Side-chain changes in a minibinder against a SnoaL-like domain

The surface that this minibinder covered on its target, a SnoaL-like domain, was built from a helix, short stretches of strand and the neighbouring loops. It offered a tryptophan and a methionine for nonpolar packing, with several acidic side chains and an arginine close by. All structures and outcomes described here were computed, and none was measured.

Target sequence: MKTRAEELTNPAVQAVVAAMRDGNREAFFAAFAPSAELTDDGHPQPLEQWADREIFQAHGHLDVEREDNNGLELVGPFHSDQWDMKTMWRFRVINGRVQRLDVSAL

Starting binder sequence: SEELDRYIRERIRELFERMREHGREVSEEDEREVVERFRALARRFGAHPLFGYLLSKALKNLIQQAGRINFEEVLASIRRFRPLLERNLPV

The 91-residue starting design met the target with its third and fourth helices. On helix 3, Tyr53 hydrogen-bonded to target Asp40 and Arg53, Lys57 formed salt bridges with target Asp40 and Glu54, and Lys60 paired with target Asp41. Binder Ala58 and Asn61 lay against target Trp83, and Gln64 against target Met85. Helix 4 contributed Arg80, Phe81, Leu84 and Asn88. Each trial altered the best design up to that point, called the parent, and was compared with it.

Trial 1, K60Y+L84I+N88Y, was far inferior by the score. In the parent, Lys60 had paired with target Asp41, Leu84 had rested on target Gln82, and Asn88 on target Arg53. The variant could not be placed reliably. Losing the charge pair was one possible cause, although the helix 4 changes may also have mattered.

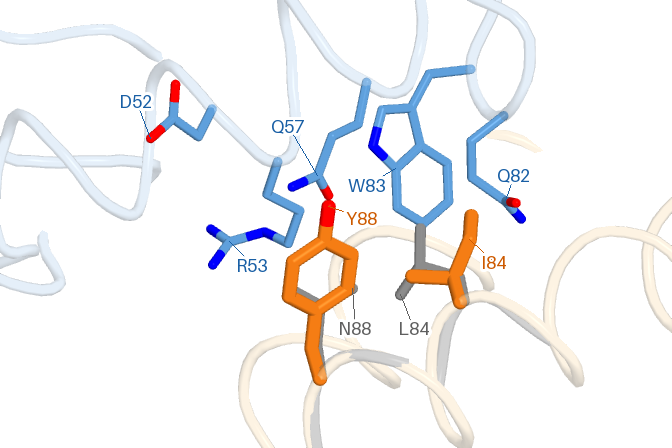
N88Y and L84I laid onto the parent's pose near target Arg53, Gln57, Gln82 and Trp83, with old side chains gray, new ones orange and target residues blue. Here and below, any dashes link polar atoms that lie close in one sampled model; a bond that most other predictions lack is treated as absent in the text.

In trial 2, K57R+K60R+N61Y was expected to hurt greatly. The binder's lysines had faced target Asp40, Asp41 and Glu54, while Asn61 had sat against target Trp83 and Met85. No dependable pose emerged. Arginine preserved the positive charges, so its different shape or the bulk of tyrosine at position 61 may have been the obstacle.

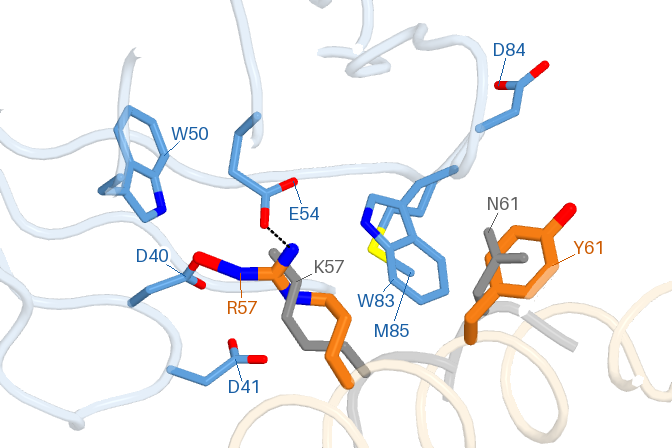
K57R and N61Y with target Asp40, Asp41, Glu54, Trp83 and Met85.

S77N+R80E+R87Q, in trial 3, was inferior by the score. Binder Arg80 had hydrogen-bonded to the backbone of target Asp81, whereas Ser77 and Arg87 had only grazed the target. The new arrangement was uncertain, but making helix 4 more negative plausibly suited this acidic surface poorly.

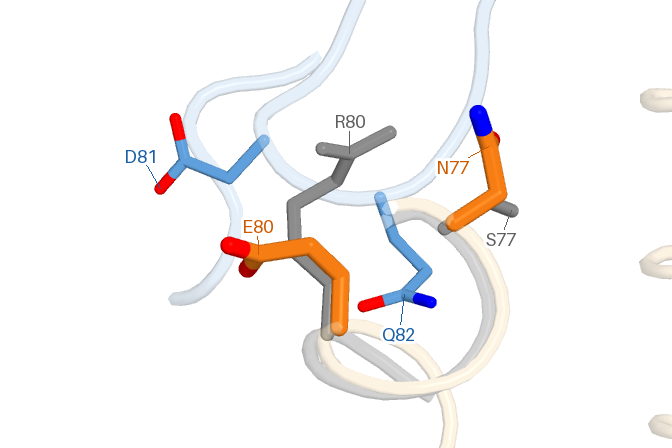
R80E and S77N beside target Asp81 and Gln82.

Trial 4 introduced L59F+E72R+R79E and was superior by the score. None of these positions, on helices 3 and 4, held a steady target contact before or after, so the contacts did not explain the gain. An effect within the binder's own fold was possible. All three changes were carried forward in the new parent.

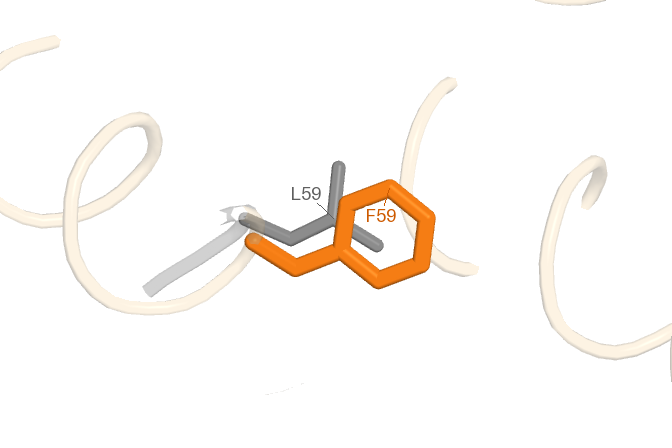
L59F on binder helix 3, with no target residue near enough to be drawn.

Y53N+K60R+Q64V made trial 5 far inferior by the score. Besides its hydrogen bonds, binder Tyr53 had packed against target Asp40, His43 and Gln45, and Gln64 had bonded to the target backbone at Lys86 and Leu106. Asparagine lacks tyrosine's reach and valine has no polar side-chain group, either of which might explain why the prediction found no settled placement.

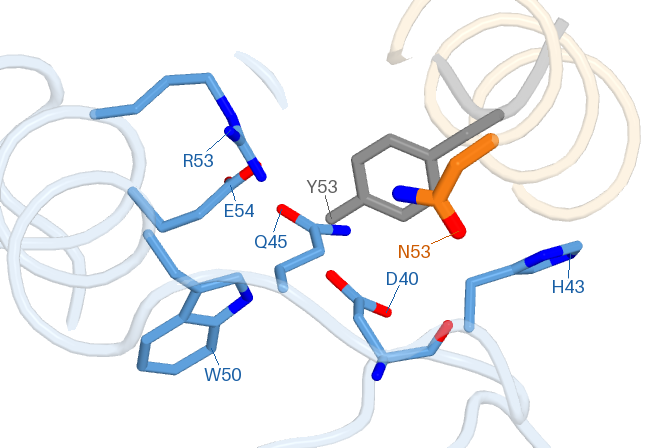
Y53N among target Asp40, His43, Gln45 and Arg53.

The changes of trial 6, K60M+F81N+L84S, were expected to hurt severely. They removed the charge opposite target Asp41 and put small polar groups where binder Phe81 and Leu84 had covered target Trp83 and Gln82. The complex was not modelled with confidence, and the costs of lost charge and lost packing could not be separated.

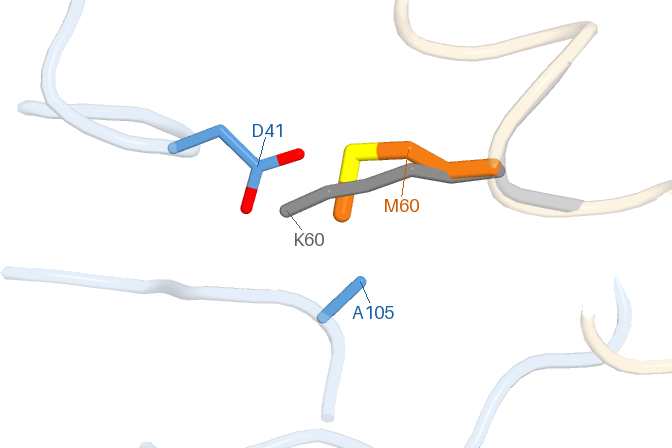
K60M laid onto the parent's pose beside target Asp41 and Ala105.

Trial 7, L50K+S77N+L84V, came out inferior by the score. Binder Val84 still touched target Gln82, but the faint contacts of positions 50 and 77 disappeared. Elsewhere, binder Tyr53 lost its hydrogen bond to target Arg53, and Lys57 its salt bridge to target Glu54, suggesting a looser fit against the target helix.

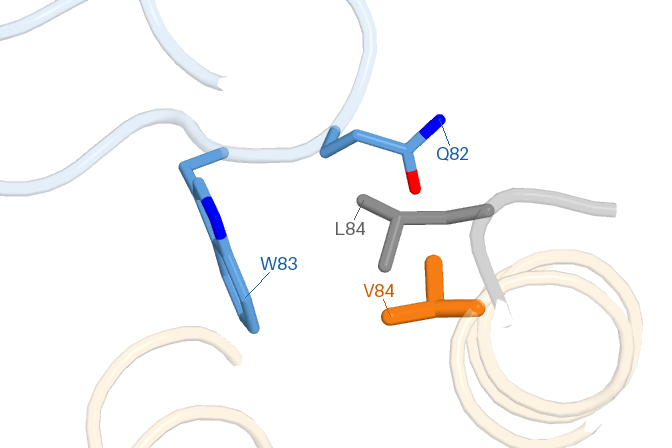
L84V next to target Gln82 and Trp83.

E10A+Q64S+R87E, in trial 8, was expected to hurt. Binder Ser64 stayed against target Met85, but bonded to the target backbone at Asp84 instead of Lys86 and Leu106. Ala10 and Glu87 made no lasting contact. Target Trp83 gained binder Leu84 as a neighbour but lost Ala58 and Phe81, and binder Asn88 left target Arg53. The binder appeared to have shifted into a poorer seat.

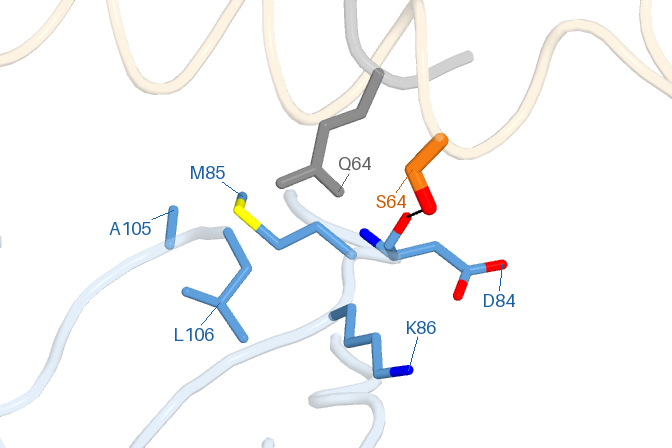
Q64S with target Asp84, Met85, Lys86 and Leu106.

With K57I+R87T+N88L, trial 9 was far inferior by the score. Binder Lys57 had lain against target Trp83 while pairing with target Asp40 and Glu54, a dual role that suits a long aliphatic chain with a charged tip. Isoleucine could not supply that charge. This was a likely cost, though the variant had no trustworthy pose and also altered binder Asn88 beside target Arg53.

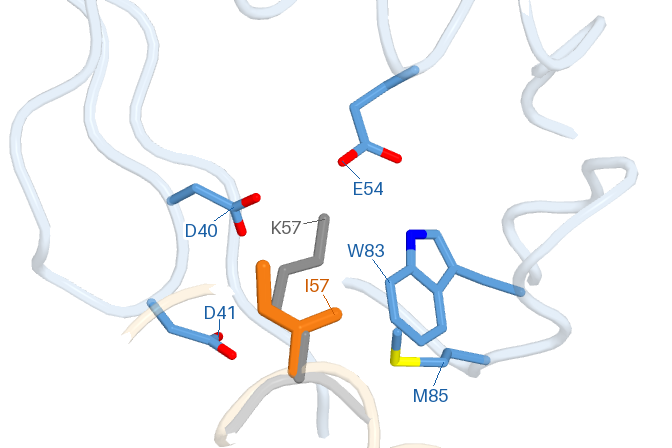
K57I laid onto the parent's pose near target Asp40, Glu54 and Trp83.

Trial 10 combined L54Q+N61D+R80K, which was expected to hurt greatly. The parent's Leu54 and Arg80 had only brushed the target, but Asn61 had packed against target Trp83 and Met85 and bonded to the backbone of target Asp84. No reliable complex resulted. A carboxylate may have been costly against that nonpolar patch, with target acids nearby.

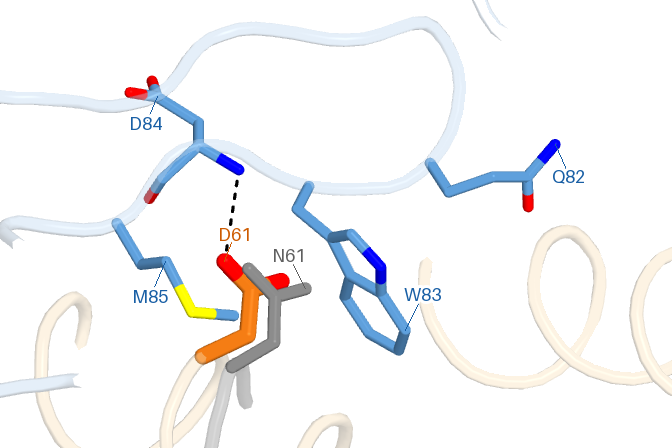
N61D beside target Gln82, Trp83, Asp84 and Met85.

In trial 11, A58G+R80E+F81L was far inferior by the score. Binder Ala58 and Phe81 had both touched target Trp83, and both became smaller, while position 80 turned negative near target Asp81. With the pose unresolved, thinner cover of the tryptophan, charge repulsion and a helix loosened by glycine all remained possible explanations.

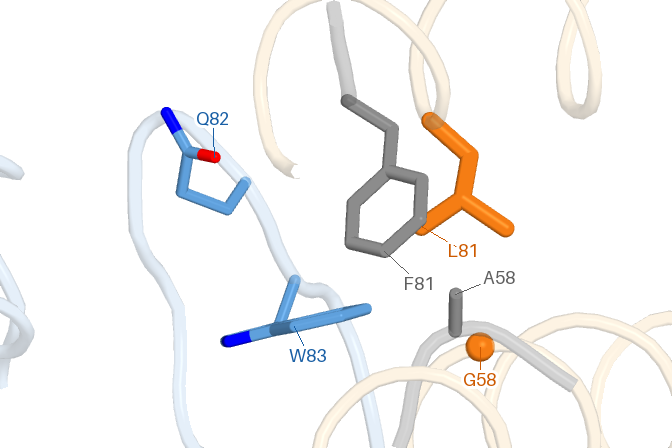
F81L and A58G with target Gln82 and Trp83.

Y53A+K57E+Q64H, the set in trial 12, was expected to hurt severely. It removed the binder ring that had bonded to target Asp40 and Arg53, reversed the charge facing target Asp40 and Glu54, and replaced the amide beside target Met85. The prediction gave no firm placement, and repulsion between the acids probably contributed.

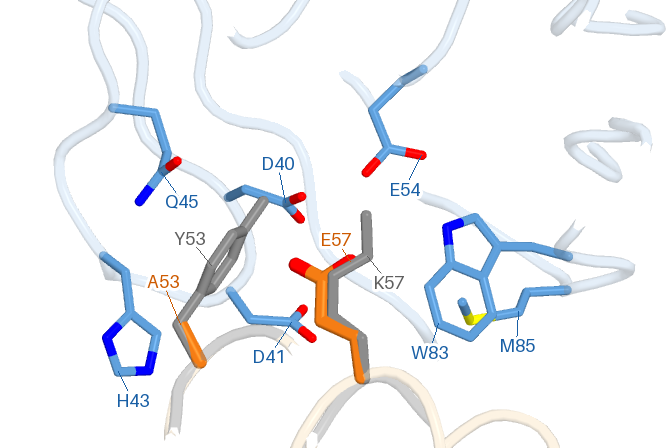
K57E and Y53A laid onto the parent's pose near target Asp40, His43, Gln45, Glu54 and Trp83.

Trial 13, A58M+N61A+L84Y, was far superior by the score. Where binder Leu84 had packed only against target Gln82, Tyr84 also reached target Arg53, Glu54 and Trp83, hydrogen-bonding to the arginine and glutamate. Met58 kept its position's contact with target Trp83, although binder Phe81 lost its own. Ala61 stayed against target Trp83 and Met85 without the backbone bond that asparagine had made.

Tyrosine offers a ring for packing and a hydroxyl for polar partners, which seemed well matched to this mixed site. Its contribution was not isolated, however, and all three changes passed into the new parent.

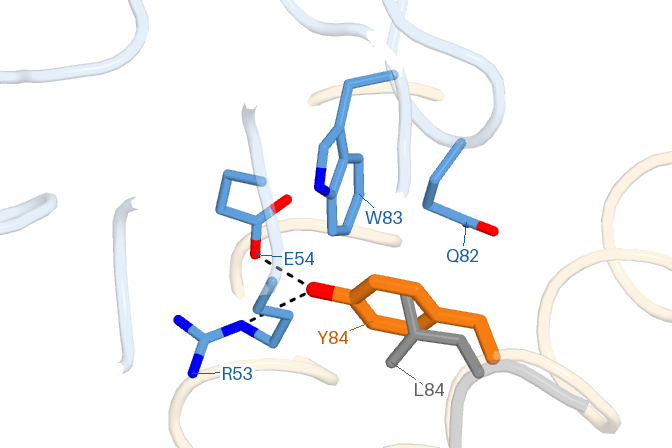
L84Y among target Arg53, Glu54, Gln82 and Trp83.

In trial 14, L50S+Y53K+M58V was expected to hurt greatly. Binder Leu50 had been peripheral, but Tyr53 had linked target Asp40 and Arg53, and Met58 had covered target Trp83. The variant's position on the target was uncertain. Lysine probably could not replace the aromatic ring and hydroxyl, and branched valine may have suited the helix poorly.

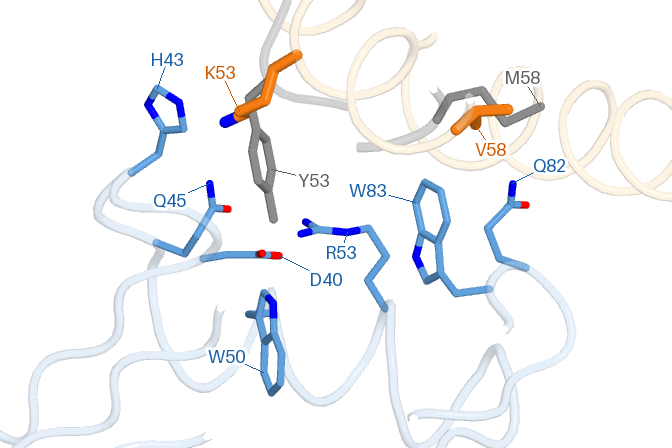
Y53K and M58V with target Asp40, His43, Gln45, Arg53 and Trp83.

L50E+S56G+M58A left trial 15 about level with the parent by the score. Binder Glu50 gained a hydrogen bond to target Gln45, Gly56 stayed out of contact, and Ala58 still met target Trp83. Binder Lys60 added a bond to the backbone of target Ala105. Methionine thus seemed dispensable at position 58, unless the other changes masked its loss. The parent was kept.

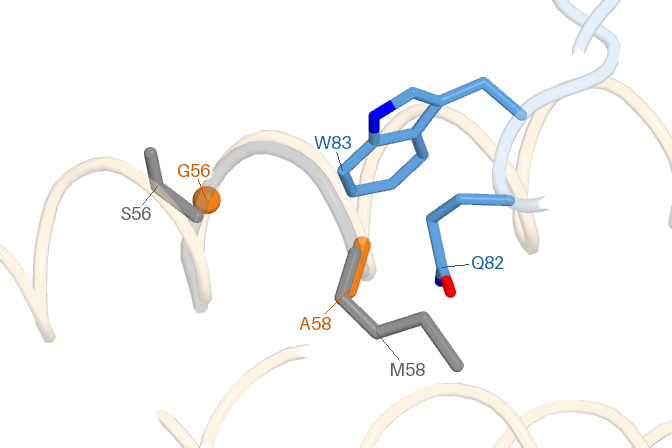
M58A and S56G shown with target Gln82 and Trp83.

Trial 16 carried Q64F+Q65R+N88R and was far inferior by the score. Binder Phe64 spread over target Pro77, Asp84, Met85 and Lys86 but gave up glutamine's backbone bond. Arg65 traded its position's backbone bond at target Asp84 for a salt bridge. Arg88 paired with target Glu54 while approaching the like charge of target Arg53. Binder Tyr53 rearranged and lost its bond to that arginine, and Lys57 stopped packing against target Asp40. The added contacts apparently failed to offset the lost bonds and the repulsion.

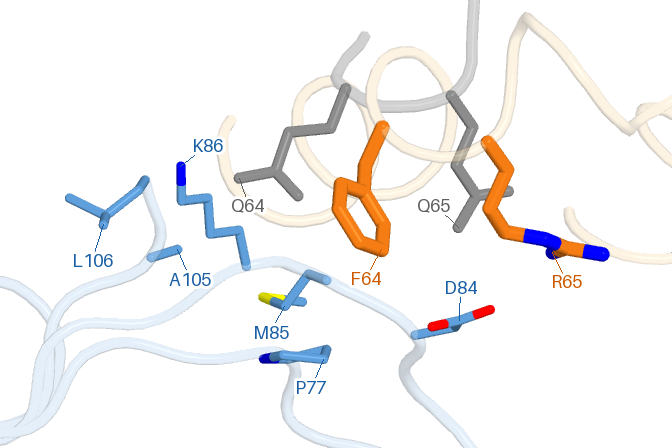
Q64F and Q65R near target Pro77, Asp84, Met85 and Lys86.

R32E+L54F+V74I, in trial 17, was expected to hurt greatly. Binder Leu54 had skimmed target Arg53, Glu54 and Trp83, and Phe54 packed against that arginine. Positions 32 and 74, on helices 2 and 4, had no steady target contact in either design. The contacts did not account for so large a drop.

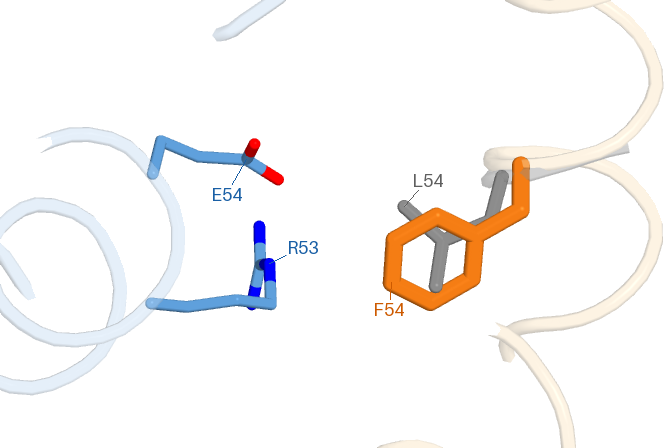
L54F beside target Arg53 and Glu54.

Trial 18, Y7E+S56G+Q64N, was expected to make little difference. Binder positions 7 and 56 remained out of contact. Asn64 bonded to the backbone of target Leu106, replacing glutamine's contacts with target Met85 and Lys86. Binder Lys60 gained a backbone bond at target Ala105, while Ala61 slipped off target Met85. The shorter amide seemed an adequate substitute, and the parent stayed in place.

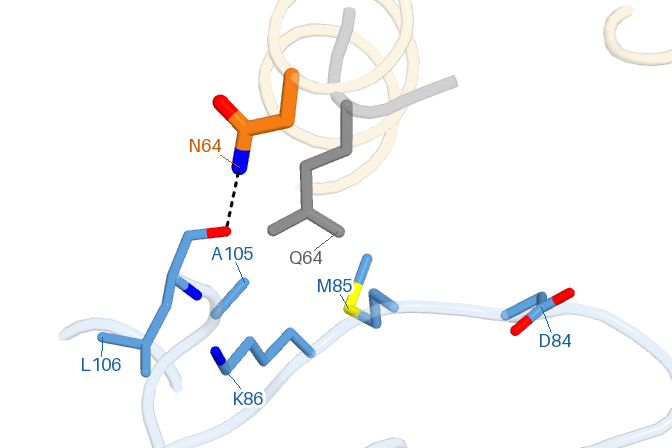
Q64N with target Met85, Lys86, Ala105 and Leu106.

The best design overall was that of trial 13, carrying A58M+L59F+N61A+E72R+R79E+L84Y relative to the start. It was far superior to the starting design by the score, and its interface was predicted with confidence.

Final binder sequence: SEELDRYIRERIRELFERMREHGREVSEEDEREVVERFRALARRFGAHPLFGYLLSKMFKALIQQAGRINFREVLASIERFRPYLERNLPV

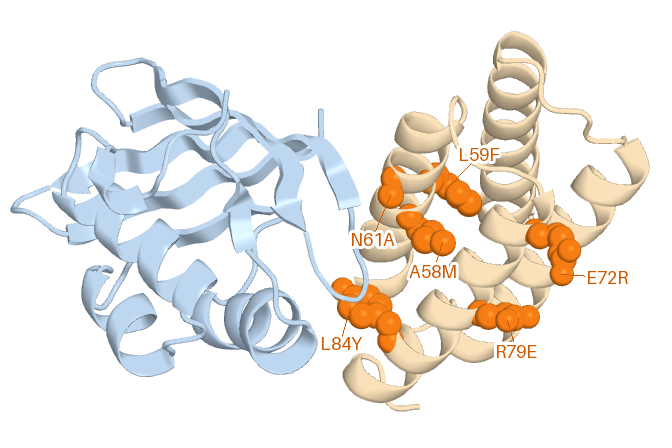
The whole final complex, with the target pale blue, the binder pale orange and side chains that differ from the start as orange spheres.

The predictions favored a binder that covered target Trp83 and Met85 while supplying partners for the surrounding charges. On helix 3, that meant tyrosine at 53 for target Asp40 and Arg53, lysine at 57 for target Asp40 and Glu54, and lysine at 60 for target Asp41. The nonpolar patch accepted methionine or alanine at binder position 58 and alanine at 61. Amides served the target backbone, with glutamine or asparagine at binder position 64 and glutamine at 65. On helix 4, the favored arrangement had tyrosine at 84, spanning the target helix and the Trp83 loop, and a neutral asparagine at 88 beside target Arg53.

The predictions disfavored sets of changes that replaced binder Tyr53 or either interface lysine, even with arginine for lysine. The same held for sets with a bulky or acidic residue at 61, glutamate at 80, a smaller residue at 84, a replacement for Leu54, a side chain without an amide at 64, or arginine at 88. Because every change was tested alongside others, these preferences apply most securely to the combinations, and the role of each single residue remains an inference.